Biochemist: Which surface of the target, a single-stranded DNA-binding protein from Nitrospirota, does this nanobody cover?
Target sequence: MLQVADLVSHPEQYNRQVVVVVGQVADLQTATNRRGKSFYGFLLKDTNGAVKVIGKGKTLVQNGENIVVEGKFSRLRRTGRAIIYNEIQARRILSLDRFSSELIG
Starting nanobody: QVQLVETGGGLVQAGGSLRLSCATSGFTFRYYAMGWYRQAPGKERELVASISSGGDTDYADSVKGRFTISRDNAKNTISLEMNSLKPDDTAVYYCNIDWGPFGGLGNWGQGTQVTVSS

Structure prediction before any mutation:
Amino acid sequence: MLQVADLVSHPEQYNRQVVVVVGQVADLQTATNRRGKSFYGFLLKDTNGAVKVIGKGKTLVQNGENIVVEGKFSRLRRTGRAIIYNEIQARRILSLDRFSSELIG
Amino acid sequence: QVQLVETGGGLVQAGGSLRLSCATSGFTFRYYAMGWYRQAPGKERELVASISSGGDTDYADSVKGRFTISRDNAKNTISLEMNSLKPDDTAVYYCNIDWGPFGGLGNWGQGTQVTVSS
Repeated sequence: MLQVADLVSHPEQYNRQVVVVVGQVADLQTATNRRGKSFYGFLLKDTNGAVKVIGKGKTLVQNGENIVVEGKFSRLRRTGRAIIYNEIQARRILSLDRFSSELIG
Repeated sequence: QVQLVETGGGLVQAGGSLRLSCATSGFTFRYYAMGWYRQAPGKERELVASISSGGDTDYADSVKGRFTISRDNAKNTISLEMNSLKPDDTAVYYCNIDWGPFGGLGNWGQGTQVTVSS
């Protein structure tokens, strides 16, 4: 399990890999794309860095929540007209605030 | 909360120029790609220019060479310089975070009207 700082300090090392990263949710947004599908996006941050997280569907996380994100990390992703740096495409999210800290592995 | 305030629109003759500005707050601006979108009456909102967190830009074919997007991370603003304006550029212009194929998320500003007369 990685810290956000590990990703942003060594992005080529983790590029295109599934990572498991701990951090705090900031800047949560949800919306529907042009094809009518729901999505969410937020900043996953710790004291030394931040990475963007996107995911499909609706999410139960809230700003300020401590979470673990499992997903594919991209150092740089070109998609449509966007060039996006340091992003996790989330597969699973676990809230640490709704689970015992002794169970985090 | 994400807040987005667009300014700088107006009425201009074909061939003219305008500069739009977008003031942002409520998010950590420097981490995000940003985009300018436009919506003409009866049409869907479309992304016309995008700028990455690192300053890389991309444009819709219809505006390439005429529009320039820029950002100021110190002021949390983006701008759109529009040159050689055409009547087809007439629309309400909006800024937002550009999440790529997810488009703009969540909250939209009021937009700023650009009207290009022939």

Structural biologist: Mostly strands and neighbouring loops, from target Asp27 through Leu43 and Ile54 to Tyr85. Nanobody numbering is sequential, and each trial modifies the best design so far, the parent. Every structure and binding outcome here is computed, not measured.

Biochemist: True or false: Tyr32Glu, in CDR1, would cost binding.

Structural biologist: True, the predicted loss is large. Tyrosine hydrogen-bonds to target Asp27 and lies against it, Leu43 and Lys52. Glutamate offers only a salt bridge to Lys52, apparently a poor substitute, and binder Gly106 loses its backbone bond to target Thr30.

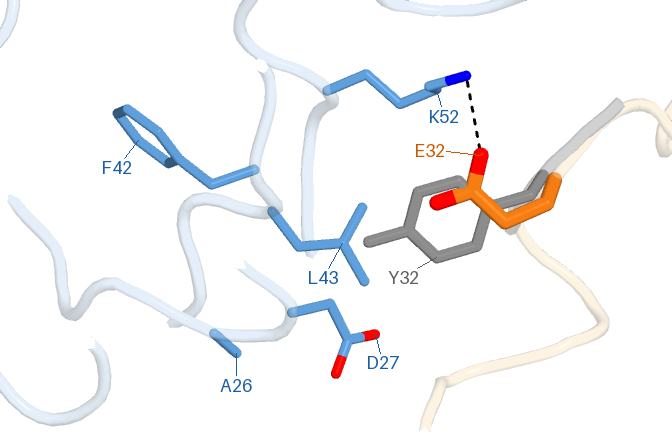
Tyr32Glu, old side chain gray and new orange, with target Asp27, Leu43 and Lys52 in blue. Each close-up shows one of several predicted models, with close polar atoms joined by dashes; only those that persist from model to model count as bonds in the text.

Biochemist: Is Phe102Tyr, in CDR3, beneficial, detrimental or neutral?

Structural biologist: Beneficial, by prediction, so this becomes the parent. The ring still meets target Phe39 and Ile54 and now reaches Lys56, whose polar end may suit the added hydroxyl.

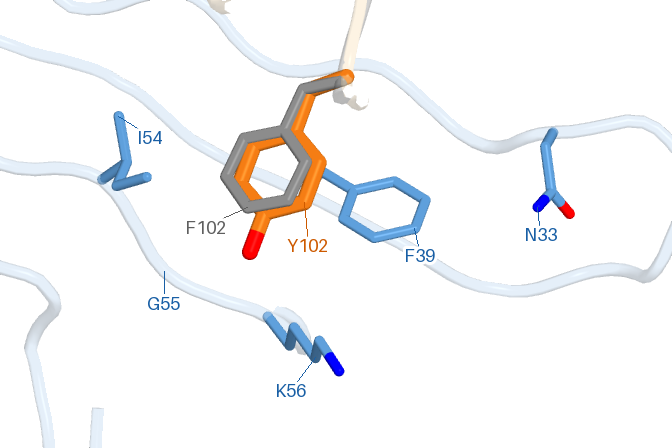
Phe102Tyr with target Phe39, Ile54 and Lys56.

Biochemist: What happens to binding with Leu105Ile, also in CDR3?

Structural biologist: It likely stays put, and we keep the parent. Leucine touches target Gln29, Thr30, Ala31 and Tyr40, its backbone bonding to Gln29. Isoleucine meets just Ala31 and Phe39, so leucine's particular fit seems dispensable.

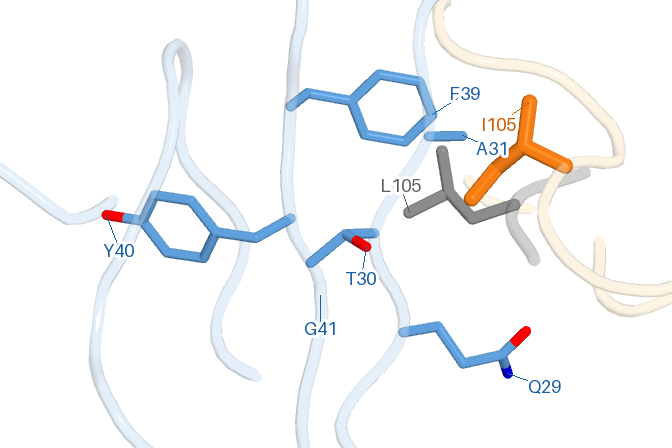
Leu105Ile with target Gln29, Ala31, Phe39 and Tyr40.

Biochemist: Would Tyr32Lys make the binder worse or better?

Structural biologist: Much worse, in the prediction. Tyrosine's contacts with target Asp27, Leu43 and Lys52 give way to a complex that cannot be placed reliably. With either charge faring badly, I infer that this site prefers the neutral ring.

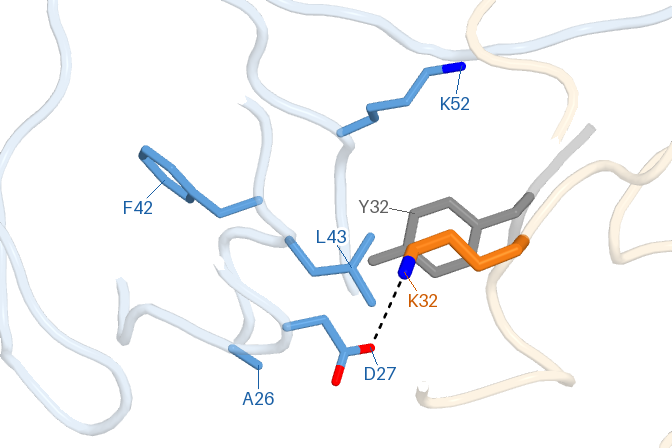
Tyr32Lys with target Asp27, Leu43 and Lys52.

Biochemist: Predict the consequence of Gly100Asn, in CDR3.

Structural biologist: Probably weaker engagement. Glycine grazes target Thr79 and Ala82, asparagine finds no lasting partner, and binder Pro101 leaves Thr79. Asparagine may alter the loop's turn without contributing anything.

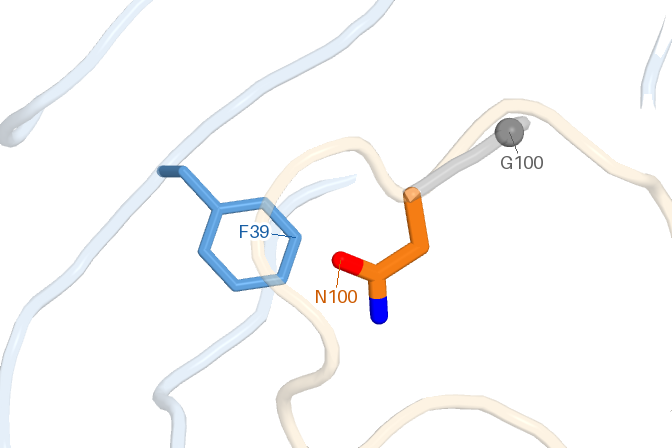
Gly100Asn near target Phe39, with the old binder overlaid on the new pose.

Biochemist: Does Thr28Arg, in CDR1, gain or lose affinity?

Structural biologist: Neither; predicted affinity is about unchanged, and the parent stays. The backbone bond to target Asp27 survives, while threonine's side-chain bond to it becomes a salt bridge. Arginine also reaches target Leu43 and Lys45, but the latter's positive charge may cancel any gain.

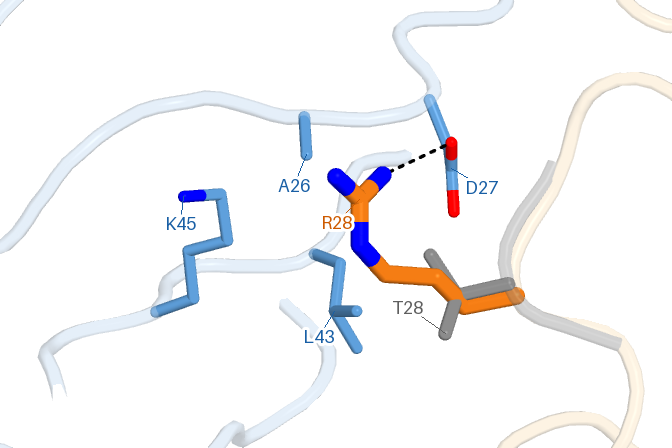
Thr28Arg with target Asp27, Leu43 and Lys45.

Biochemist: True or false: Ser52Met with Thr57Leu, in CDR2, would cost binding.

Structural biologist: False; predicted binding is retained, though the pair is not adopted. Methionine keeps serine's contact with target Ile83 but drops Tyr85, and leucine loses threonine's faint touch on Ile83. New contacts from binder Asp58 and Pro101 may compensate.

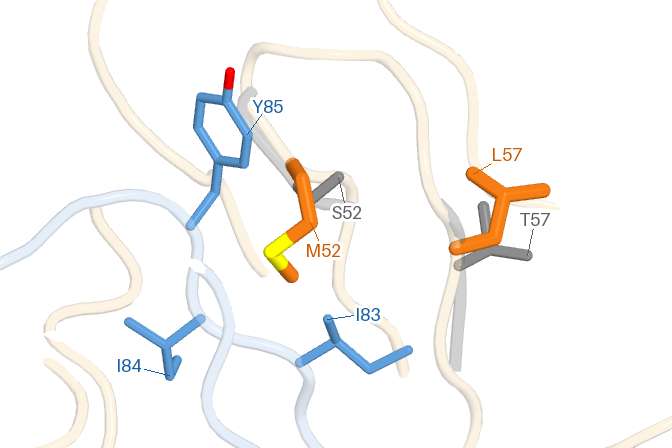
Ser52Met and Thr57Leu with target Ile83 and Tyr85.

Biochemist: How would you label Tyr31Ile, in CDR1, with Leu105Tyr?

Structural biologist: Strongly detrimental, as computed. In the parent, Tyr31 rests on target Leu43 and Ala50 and Leu105 lies along the Gln29 strand. The variant has no dependable pose, so contacts cannot say which substitution is responsible.

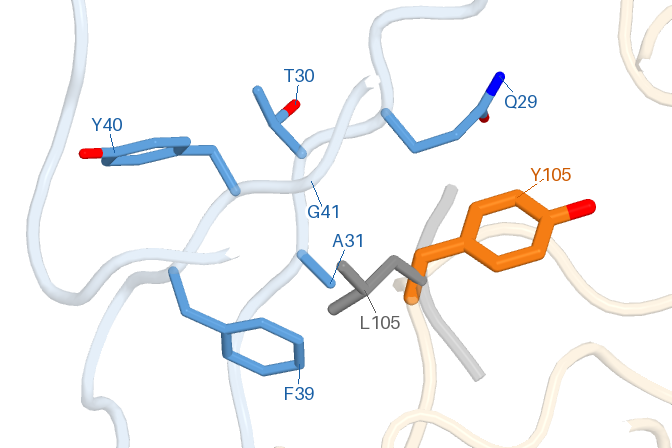
Leu105Tyr with target Gln29, Thr30, Ala31 and Tyr40.

Biochemist: What happens with Tyr31Leu plus Gly106Ser, in CDR3?

Structural biologist: Binding likely goes down. Leucine keeps target Leu43 and the backbone bond to Lys52 but misses Ala50. Serine preserves glycine's backbone bond to target Thr30 and adds a side-chain bond. The missing ring may matter, though neither substitution is isolated.

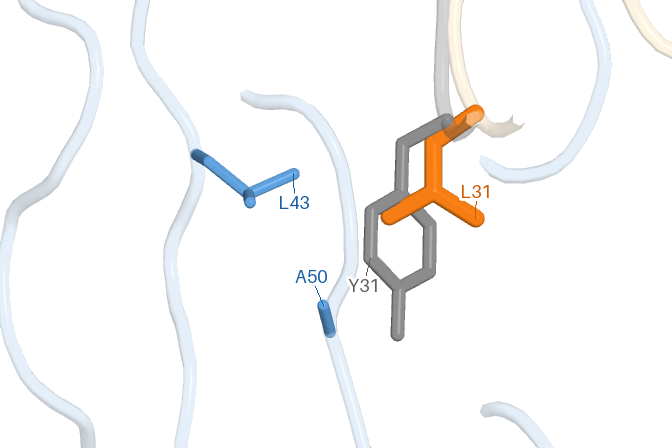
Tyr31Leu with target Leu43 and Ala50.

Biochemist: Hypothetically, is Ser52Pro with Gly106Ala worse or better?

Structural biologist: Far worse, the models suggest. Proline loses serine's hold on target Ile83 and Tyr85, as does binder Asp56, and alanine lacks glycine's bond to target Thr30. Both substitutions restrict the backbone, which could unseat their loops.

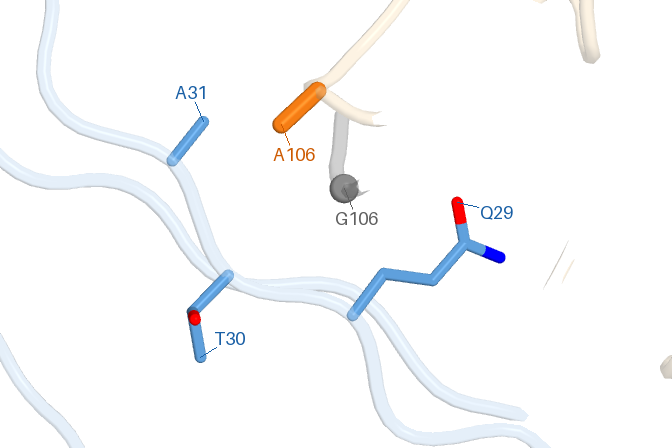
Gly106Ala with target Gln29, Thr30 and Ala31.

Biochemist: Predict the effect of Asp58Tyr, in CDR2, with Ile97Asn, in CDR3.

Structural biologist: Probably no change in engagement, so the parent stands. Tyrosine leans on target Arg81 as aspartate does, and asparagine turns a glancing contact with target Gln29 into a hydrogen bond. The pose shifts in what looks like an even trade: binder Trp99 gains contacts along the Gln29 strand while CDR1 loosens from target Asp27.

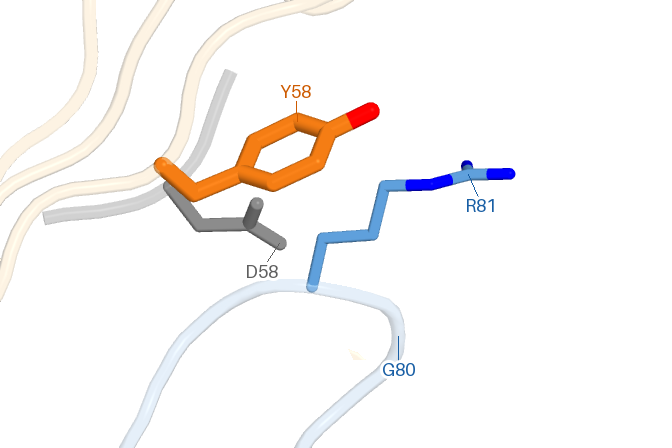
Asp58Tyr with target Gly80 and Arg81.

Biochemist: Tell me whether Trp99Gln, in CDR3, gains or loses affinity.

Structural biologist: It is predicted to lose affinity. Tryptophan covers target Gly41, Phe42 and Ile54 and hydrogen-bonds to Gln29; glutamine retains only Ile54. Binder Gly106 also lets go of target Thr30, suggesting that the broad ring helps seat the loop.

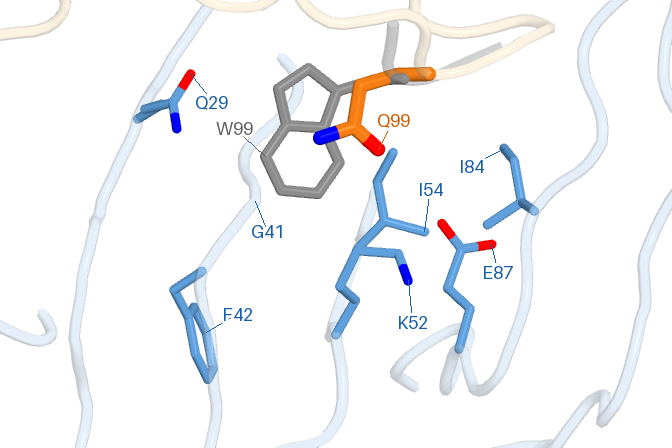
Trp99Gln with target Gln29, Gly41, Phe42 and Ile54.

Biochemist: True or false: Thr28Lys would cost binding.

Structural biologist: True, and heavily, by prediction. Lysine keeps the backbone bond to target Asp27 and reaches Leu43 and Lys45, but unlike threonine or arginine, its side chain makes no bond to Asp27. That may contribute, though it hardly explains so large a drop.

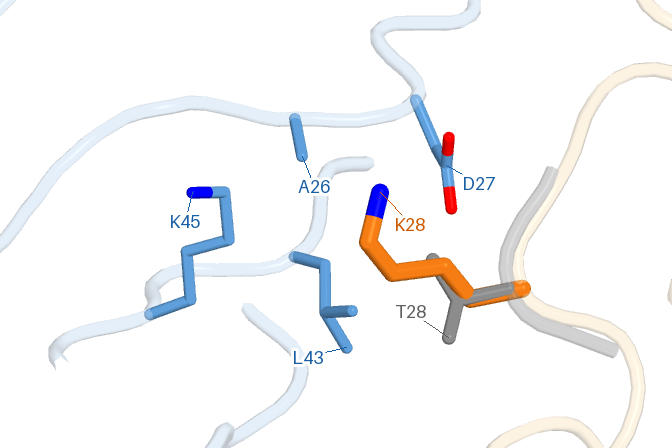
Thr28Lys with target Asp27, Leu43 and Lys45.

Biochemist: Choose a label for Asp56Ile, in CDR2, with Ile97Arg.

Structural biologist: Very detrimental, as modelled. Isoleucine still touches target Ile83 but cannot make aspartate's hydrogen bond to Tyr85. Arginine gains a bond to target Gln29, while binder Val2 leaves that residue and Trp99 leaves target Phe42. Either substitution could be responsible.

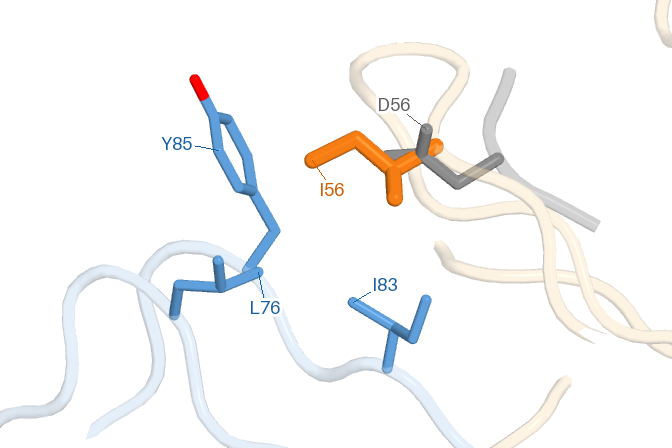
Asp56Ile with target Leu76, Ile83 and Tyr85.

Biochemist: What becomes of binding with Tyr31Phe and Gly100Asp?

Structural biologist: It likely falls sharply. Phenylalanine preserves tyrosine's contacts, while aspartate only brushes target Ile54, and binder Trp99 and Gly106 lose their bonds to target Gln29 and Thr30. I suspect a charge beside a hydrophobic patch, but the pair leaves that uncertain.

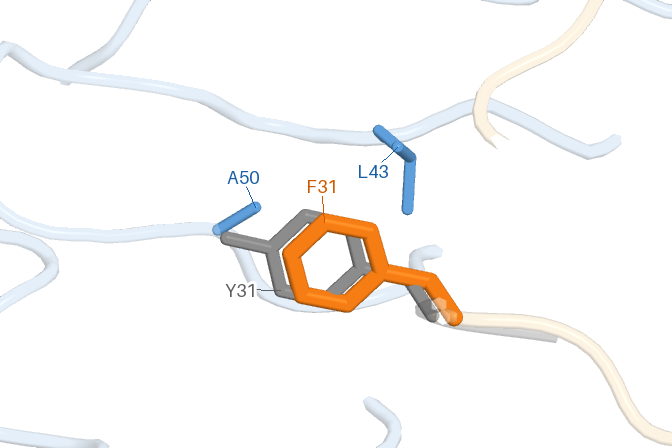
Tyr31Phe with target Leu43 and Ala50.

Biochemist: Would Asp98Asn, in CDR3, make things worse or better?

Structural biologist: Better, in the prediction, and it is carried forward. Either side chain only skims target Ala82 and Ile84, with asparagine also near Arg81, so removing the charge probably acts indirectly. Binder Asp58 gains a salt bridge to target Arg81, Ser50 bonds to that arginine's backbone, and Trp99 reaches target Lys52. Some contacts go, including that of binder Tyr102 with target Phe39.

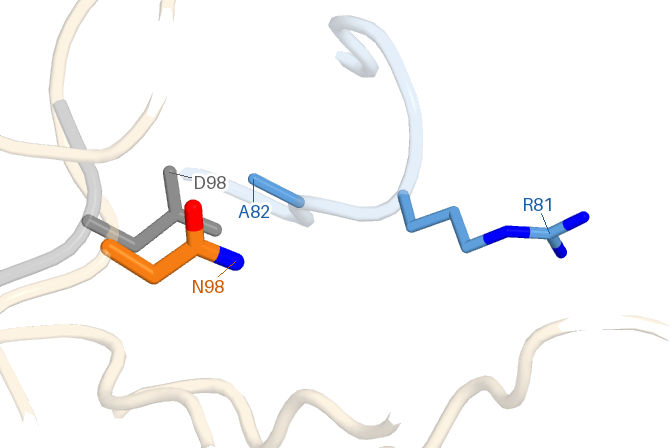
Asp98Asn with target Arg81 and Ala82.

Biochemist: What do you predict for Gly100Pro with Leu105Val?

Structural biologist: Probably stronger engagement, and both enter the parent. Proline settles against target Ile54, which glycine now only grazes. Valine has no stable contact, whereas leucine still touches target Ala31 in the parent. A rigid, nonpolar ring could suit this turn, but the credit belongs to the pair.

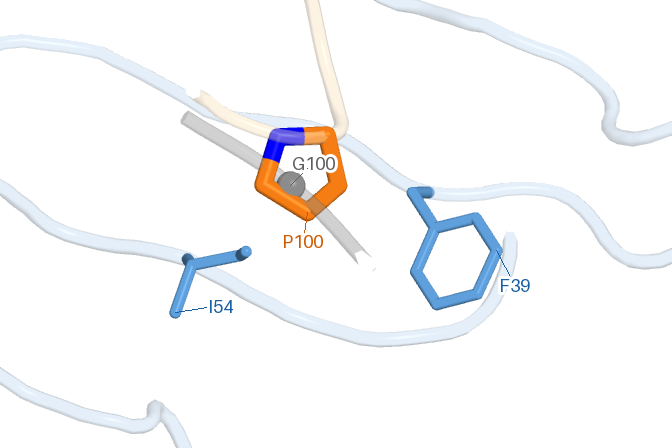
Gly100Pro with target Phe39 and Ile54.

Biochemist: Does Gly54Asp, in CDR2, gain or lose affinity?

Structural biologist: It loses predicted affinity. Aspartate presses against target Tyr85, which glycine scarcely reaches, but binder Asp56 comes off target Ile83. The added bulk or neighbouring negative charges may disturb the loop.

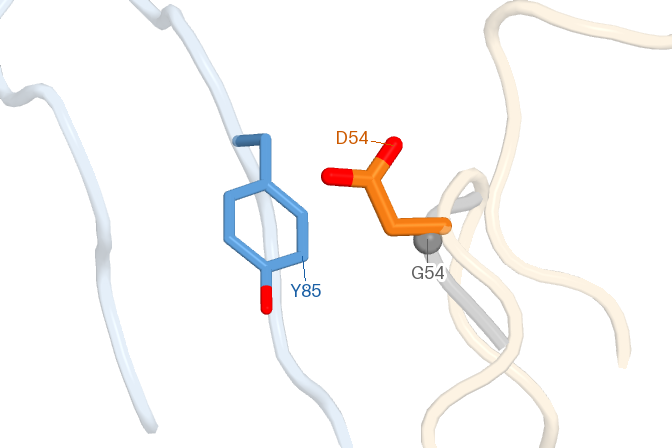
Gly54Asp with target Tyr85.

Biochemist: Which design is best overall?

Structural biologist: The one combining Asp98Asn, Gly100Pro, Phe102Tyr and Leu105Val, all in CDR3. It is predicted to bind far better than the starting nanobody, with a confidently modelled interface.
Final sequence: QVQLVETGGGLVQAGGSLRLSCATSGFTFRYYAMGWYRQAPGKERELVASISSGGDTDYADSVKGRFTISRDNAKNTISLEMNSLKPDDTAVYYCNINWPPYGGVGNWGQGTQVTVSS

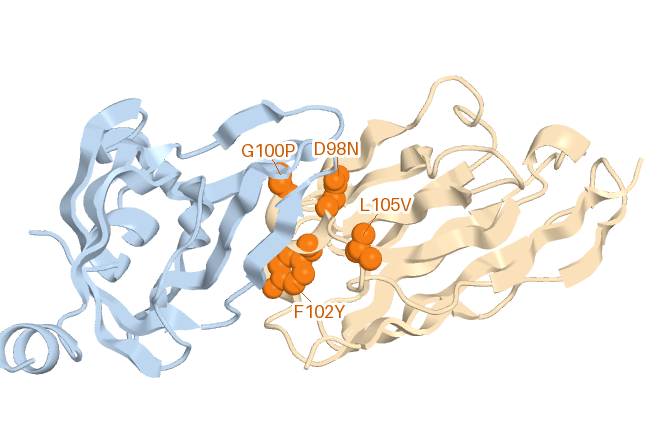
The final complex, target pale blue and binder pale orange, with side chains that differ from the start as orange spheres.

Biochemist: So what does this target want from a binder?

Structural biologist: The predictions favor a large aromatic at binder position 99: in the final model, tryptophan spans target Gly41, Phe42, Lys52, Val53, Ile54 and Ile84 and hydrogen-bonds to Glu87. Around it they favor neutral Asn98, prolines at 100 and 101 against target Ile54, and Tyr102, which ends up beside target Gln29. Position 105 tolerates branched aliphatic side chains.

In CDR1, they favor tyrosines at 31 and 32 over target Leu43, and a side chain at 28 that bonds to target Asp27. In CDR2, the favored design has Asp56 bonding to target Tyr85 and Asp58 pairing with target Arg81, though position 58 looks adaptable. Binder Glu44, in the framework, adds a salt bridge to target Arg34.

They argue against a charge at binder position 32, lysine at 28, aspartate at 54, glutamine at 99 and asparagine at 100. Proline at 52, isoleucine at 56, aspartate at 100, and replacements at 31 or 106 are also suspect, though seen only in pairs.